# Side-chain swaps in a minibinder against Imm1

The target is the immunity protein Imm1 from Streptomycetaceae.

Target sequence: MSDRTPLQLYVYAVDDNDRPAVLEAIAEFSLALEWGQGETPPRHLELGRCYGVHEATLGSSDDLANLLRSSAPSAVFTLWQDPYMTADGHLVAHVPGVGSYETGCDAEGTPHVDAVGLAARLGRLAEDATVRDWLSGDGDGLLGVTVLAALHQHEKSCAA

Starting binder: SYDNHRFLLYEQKEYDKVVERPNRAEVPVTLVVYDEDGNVVAEDDAILIMEKSVEDGEVSYSMTAILDDPSLGDVEEAFFERIAAVLAER

Predicted starting complex, target first:
Amino acid sequence: MSDRTPLQLYVYAVDDNDRPAVLEAIAEFSLALEWGQGETPPRHLELGRCYGVHEATLGSSDDLANLLRSSAPSAVFTLWQDPYMTADGHLVAHVPGVGSYETGCDAEGTPHVDAVGLAARLGRLAEDATVRDWLSGDGDGLLGVTVLAALHQHEKSCAA
Amino acid sequence: SYDNHRFLLYEQKEYDKVVERPNRAEVPVTLVVYDEDGNVVAEDDAILIMEKSVEDGEVSYSMTAILDDPSLGDVEEAFFERIAAVLAER
Repeated sequence: MSDRTPLQLYVYAVDDNDRPAVLEAIAEFSLALEWGQGETPPRHLELGRCYGVHEATLGSSDDLANLLRSSAPSAVFTLWQDPYMTADGHLVAHVPGVGSYETGCDAEGTPHVDAVGLAARLGRLAEDATVRDWLSGDGDGLLGVTVLAALHQHEKSCAA
Repeated sequence: SYDNHRFLLYEQKEYDKVVERPNRAEVPVTLVVYDEDGNVVAEDDAILIMEKSVEDGEVSYSMTAILDDPSLGDVEEAFFERIAAVLAER
């Protein structure tokens, strides 16, 4: 039996044409609105709400993210799988037209980076490169500022 | 000492407060410090500052975190010392 931890998904926006694919992905991974507060499988996608399952095989976060990006390319989403023992959780945030951000996270889905590792990468920055360009490329991929800022705008729209 | 501790940076949802200049970035973060056993021993909001300097043709880098809670000054100092050691090995 593979190790398993909670997996949860939030979808903040999606074109109508892609809604069925999102619902199929939710059903495929046995996710339920608010961990079981509705029809299983759900027939209606509620934006900005949690779809979760308590026991998903480790690696499910990668698999679900790949499925969503391929089957529902208009979907704006955050998903994560909880930490297991010494392994950090795994978060994927995706905004079509902007990009994907994948990083470690805690059980609440809060993305994090190791400060020592980040400093080591900064110290290897090419002498002709700027901090701003680094943050837009490799550095931004590590901190996720661009993707997370775009995602946050979608999240705010759902809360309104 | 904090030698065996993990210093983790969590980005905040204040993305309009990110400052990006050619050789300086300021990013709102939360610093969380974990001991060897995985317990949180410190947690504070901070501004992560990353900077590149050129002096007499010599490039240097710095990374600092300015913590909101002044009572965590020993954590801030340990952060500086750990990061400075890493950057000095360059």

Every structure and binding outcome here is computed, and none is measured.

## Trial 1: Y15F

Swapping binder Y15 for phenylalanine leaves predicted binding about the same. This loop tyrosine rests against target L148, A149 and H152, whereas the phenylalanine lies among target R132, L135, S136, V145 and T146. Nearby, binder D16 gains a salt bridge to target R132. The ring seems to trade one patch for another of similar value. The starting design remains the current lead.

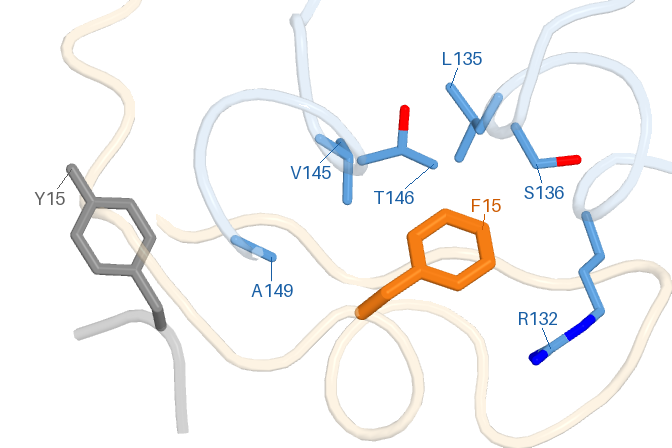
Y15F near target R132, L135, V145 and T146, with the old binder laid onto the new pose, the old side chain gray, the new one orange and target residues blue. Here and below, any dashes link polar atoms that lie close in one sampled model; only those that persist from model to model count as bonds in the text.

## Trial 2: F7E

With F7E, computed binding holds roughly level. F7, in the binder's first strand, makes a backbone hydrogen bond with target A115. The glutamate loses that bond and brings its negative charge close to target D88. Both changes look unfavorable, so the contacts do not explain the tolerance. The swap is not kept.

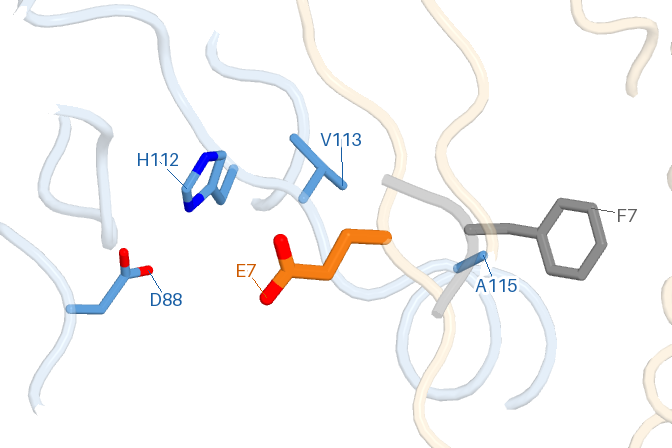
F7E beside target D88, H112, V113 and A115.

## Trial 3: K13M, Y15F and S62Y

Together, K13M, Y15F and S62Y bring a large predicted loss. In the current lead, binder loop residue K13 grazes target H152 and E155, Y15 leans on the same helix, and S62 in the fifth strand just reaches target L122. The variant cannot be placed reliably. Removing a positive charge near E155 or adding bulk near L122 could hurt, but neither is tested alone. All three swaps are dropped.

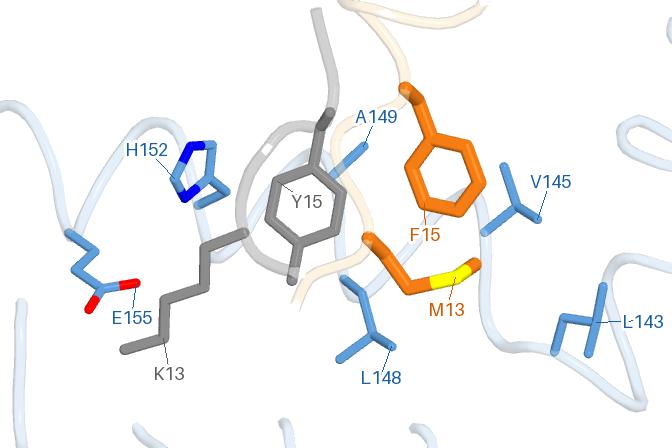
Y15F and K13M with target L148, A149, H152 and E155.

## Trial 4: Y10A and N23F

The pair Y10A and N23F comes out far behind in the prediction. Binder Y10, in the first strand, lies against target T110 and H112 and hydrogen-bonds to the histidine. The variant docks differently, with A10 only skimming target A149 and loop residue F23 settling on target V131, which N23 merely brushed. Losing the tyrosine's ring and hydroxyl plausibly unseats the strand, though N23F may contribute. The current lead stands.

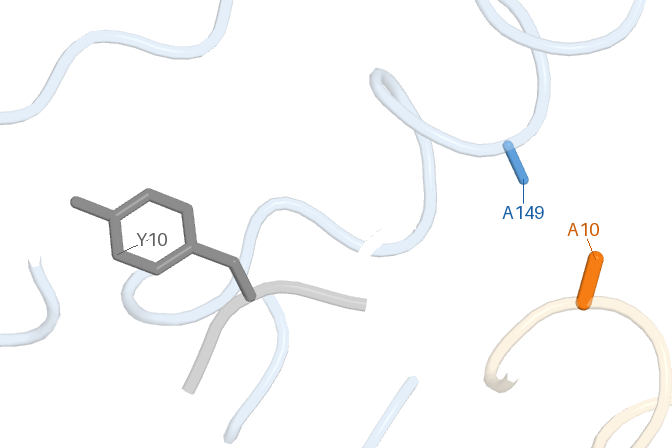
Y10A near target A149, with the old binder laid onto the new pose.

## Trial 5: P22Q and M50W

Computed binding goes down sharply with P22Q and M50W. Binder loop residue P22 contacts target T130 and R132 and has backbone hydrogen bonds with V131 and R132. Binder M50, in the fourth strand, nestles against target L122 and W134. No dependable arrangement emerges for the variant. Glutamine may loosen a loop that proline stiffens, or tryptophan may overfill the methionine's space. Neither swap is kept.

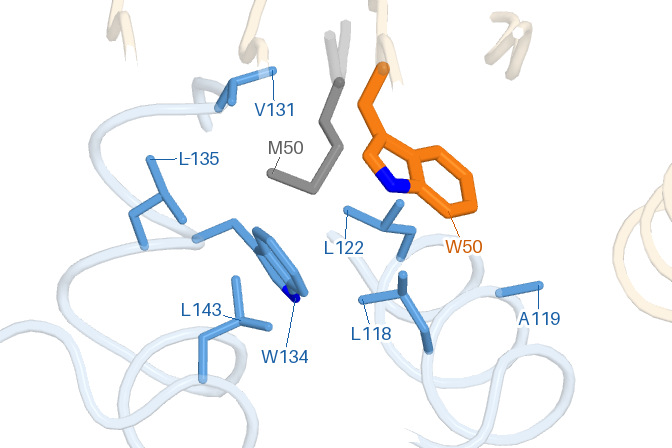
M50W among target L118, L122, V131, W134 and L143.

## Trial 6: E11D, R21L and A25M

Combining E11D, R21L and A25M is predicted to weaken binding greatly. Binder position 11 stays in marginal contact, and position 21 loses its faint touch on target R132. In the third strand, M25 reaches target V131 and V145 as well as L135, the alanine's partner. However, the binder shifts, and its P22 loses the backbone bonds to target V131 and R132. The long methionine may push the surfaces out of register, although its effect is not isolated. The set is discarded.

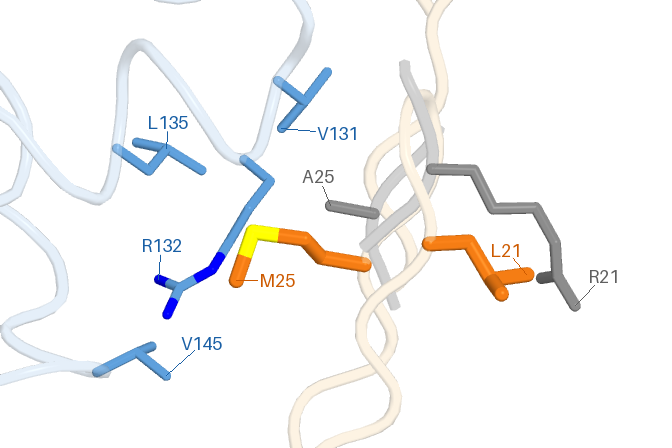
A25M and R21L with target V131, R132, L135 and V145.

## Trial 7: P22L and L87S

Predicted binding is much reduced by P22L and L87S. The first swap removes the binder proline beside target T130 and R132, and the second puts a small polar residue where the binder helix grazes target A119 and G123. The variant's placement is too uncertain to read contacts from. A second large loss involving P22 suggests that the proline matters, but both came with another swap. The current lead is unchanged.

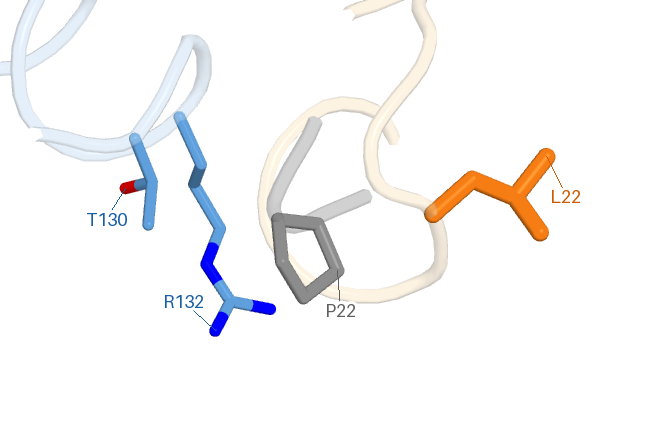
P22L near target T130 and R132, with the variant laid onto the earlier design's pose.

## Trial 8: E11F and E76Q

Together, E11F and E76Q bring a large predicted gain. Binder E11, in the first strand, only skirts target P111, G144, V145 and L148, a largely nonpolar setting ill suited to a carboxylate. F11 presses against target V113 and L143 and adds a backbone hydrogen bond with P111, extending the strand pairing. Binder Y15 and P22 also gain hydrogen bonds, to target L143 and T130 respectively. Position 76 in the binder helix has no lasting target contact in either form, so F11 is the likelier cause, though unproven. This variant becomes the current lead.

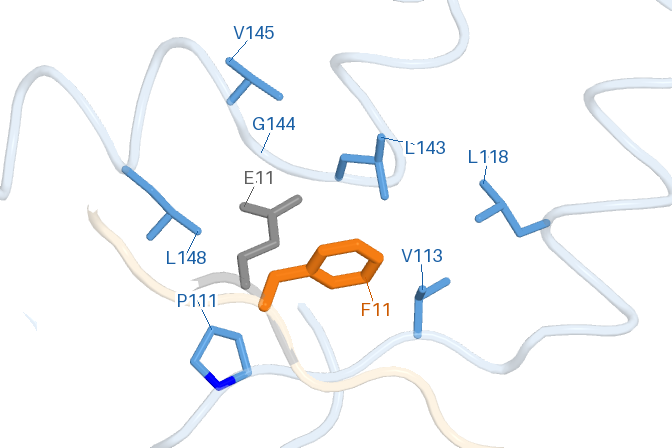
E11F among target P111, V113, L143, V145 and L148.

## Trial 9: L8K, K52D and R82Q

With L8K, K52D and R82Q, computed binding goes far down. In the binder's first strand, K8 gives up the leucine's contact with target D114 and forms a salt bridge to target D88, while binder R6 loses its own bridge there. In the fourth strand, K52 hydrogen-bonds to the backbone of target E127 and A129; D52, unable to donate such bonds from its side chain, moves to target T130 and V131. In the binder helix, Q82 retains little of the arginine's contact with target V116. Any of these could matter, and none is carried forward.

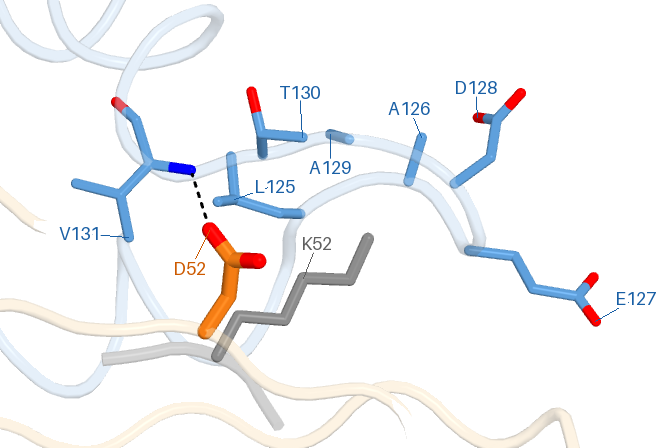
K52D beside target E127, A129, T130 and V131.

## Trial 10: M50I

M50I alone is predicted to weaken binding. Isoleucine keeps the methionine's contacts with target L122 and W134 and adds V131. Elsewhere, binder Y15 and P22 lose their hydrogen bonds to target L143 and T130. A flexible, unbranched chain probably fits this hydrophobic patch better than a branched one. The current lead keeps M50.

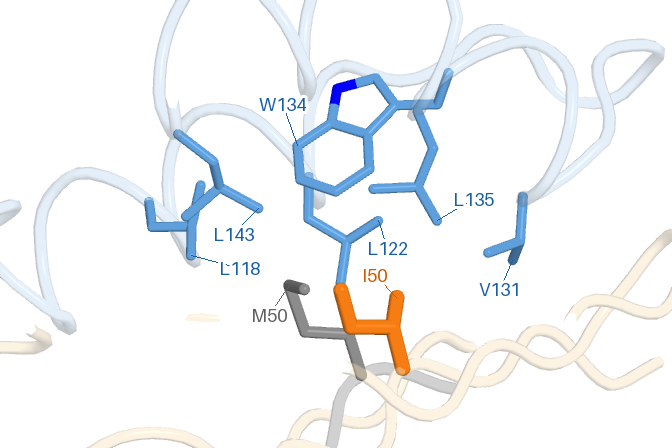
M50I with target L122, V131, W134 and L135.

## Trial 11: A25S

The A25S variant comes out behind in the prediction. Alanine and serine both make only glancing contact with target V131 and L135, but binder M50 loses target W134, and binder Y15 loses its bond to target L143. A hydroxyl is probably a poor match for these nonpolar neighbors, which offer little in exchange for its water. The swap is dropped.

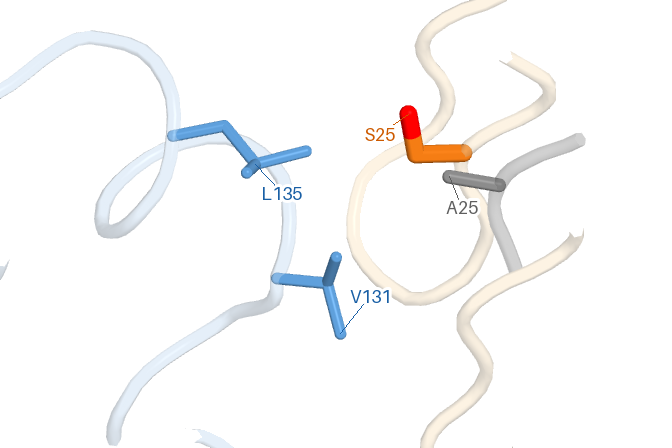
A25S next to target V131 and L135.

## Trial 12: E14N and L87V

E14N with L87V gives a predicted loss. Binder loop residue E14 rests on target H152, while N14 has no consistent partner. In the binder helix, V87 meets target A119 more fully than leucine did. That seems too little to offset the loop changes, which include lost hydrogen bonds from binder Y15 and P22, though the two swaps cannot be separated. The current lead stays.

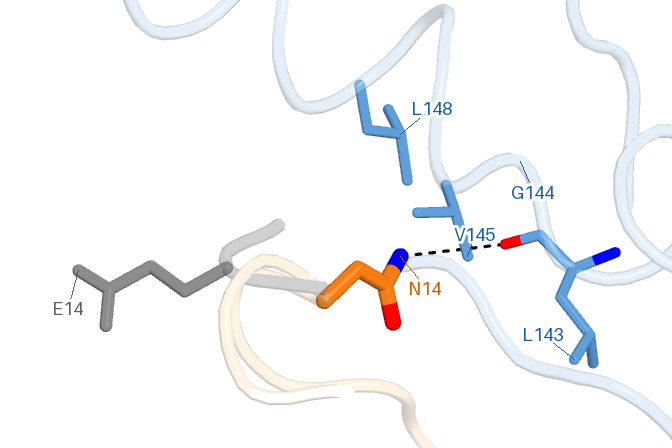
E14N with target L143, G144, V145 and L148, the old binder laid onto the new pose.

## Trial 13: Y15F

Y15F, now made in the design carrying F11, improves predicted binding. The tyrosine hydrogen-bonds to the backbone of target L143 and contacts V145 and L148; the phenylalanine lies directly against L143 and V145. Binder F11 gains packing with target P111 and H112, although binder K13 loses its salt bridge to target E155. The same swap was neutral in trial 1, so its value appears to depend on context, perhaps on the neighboring F11 ring. This variant is the new current lead.

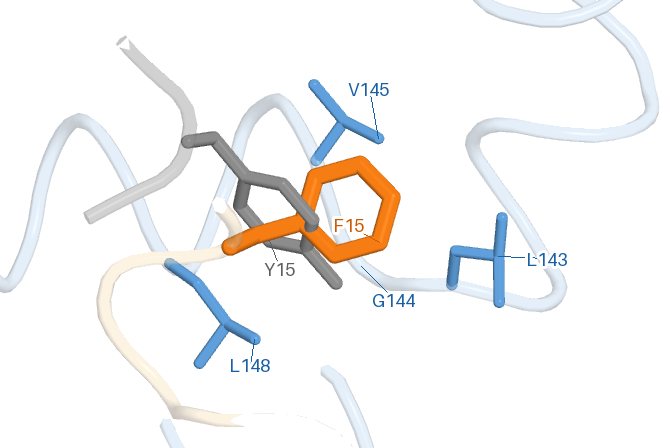
Y15F beside target L143, G144, V145 and L148.

## Trial 14: F15Y and F80Y

Computed binding goes down with F15Y and F80Y. The restored binder Y15 leaves target L143 for L148 and A149 while keeping V145. The binder's first strand also loses packing, between L9 and target V113 and between F11 and target P111. Position 80 in the binder helix has no stable target contact either way. Undoing the previous gain could account for the loss, though F80Y might act through the fold. Neither is kept.

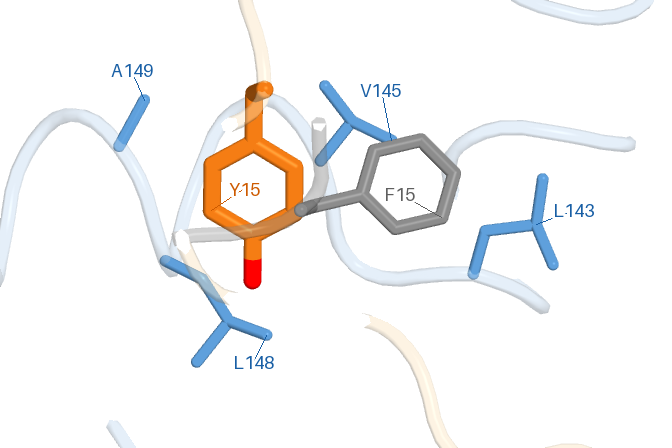
F15Y with target L143, V145, L148 and A149.

## Trial 15: D3P, F15Y and A25V

The combination of D3P, F15Y and A25V comes out ahead in the prediction. Where binder A25 hardly reaches target V131 and L135, V25 fits against both and against W134. Binder Y15 moves from the phenylalanine's site to target L148, A149 and H152, while binder F11 gains target V145 and L148. Binder loop position 3 has no persistent target contact before or after. Since F15Y accompanied a loss in trial 14, valine filling a small hydrophobic gap is the most plausible cause, but it is not tested alone. All three swaps are kept.

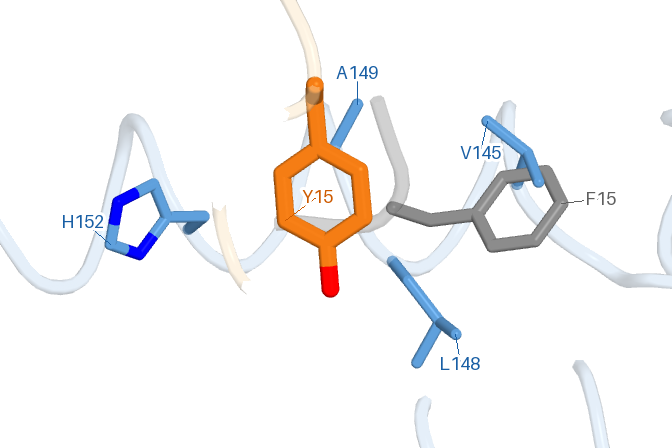
F15Y near target V145, L148, A149 and H152, with the old binder laid onto the new pose.

## The final design and what Imm1 favors

The best design is that of trial 15. It carries D3P, E11F, A25V and E76Q, has a confidently modelled interface, and is far ahead of the start in predicted binding.

Final binder: SYPNHRFLLYFQKEYDKVVERPNRVEVPVTLVVYDEDGNVVAEDDAILIMEKSVEDGEVSYSMTAILDDPSLGDVQEAFFERIAAVLAER

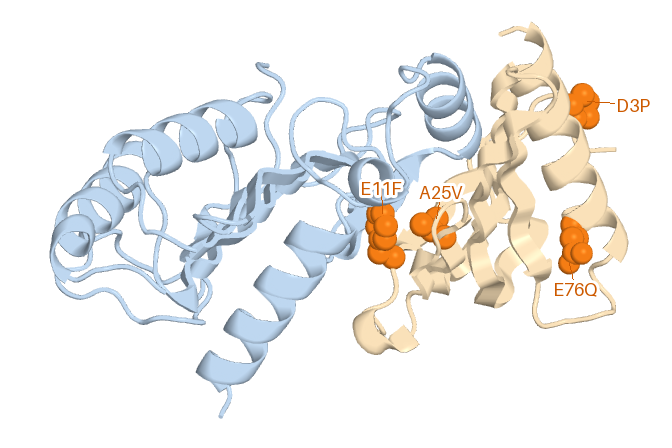
The whole final complex, with the target pale blue, the binder pale orange and side chains that differ from the start as orange spheres.

The predictions favor a binder strand whose positions 7, 9 and 11 pair with the backbone of target A115, V113 and P111. An aromatic residue at binder position 11 appears to suit the hydrophobic patch around target V113, L143, V145 and L148 far better than an acid. Alongside it, binder L8 and Y10 cover target H112, and binder R6 offers a positive charge to target D88 and D114.

Around target L122, V131, W134 and L135, the models favor nonpolar side chains of the right shape: a compact valine at binder position 25, a flexible methionine at 50 and the ring of Y61. Binder K52 donates hydrogen bonds to the adjoining target loop, while binder F79, I83, V86 and L87 present a hydrophobic face to the target helix from A115 to A120. Binder position 15 takes either phenylalanine or tyrosine, depending on the surrounding sequence.

The clearest things to avoid in the binder are serine at 25 and isoleucine at 50, each a predicted loss alone. Replacing Y10, P22 or K52, or installing M25 or W50, accompanies large predicted losses, but only in combination with other swaps, so those cautions are less certain.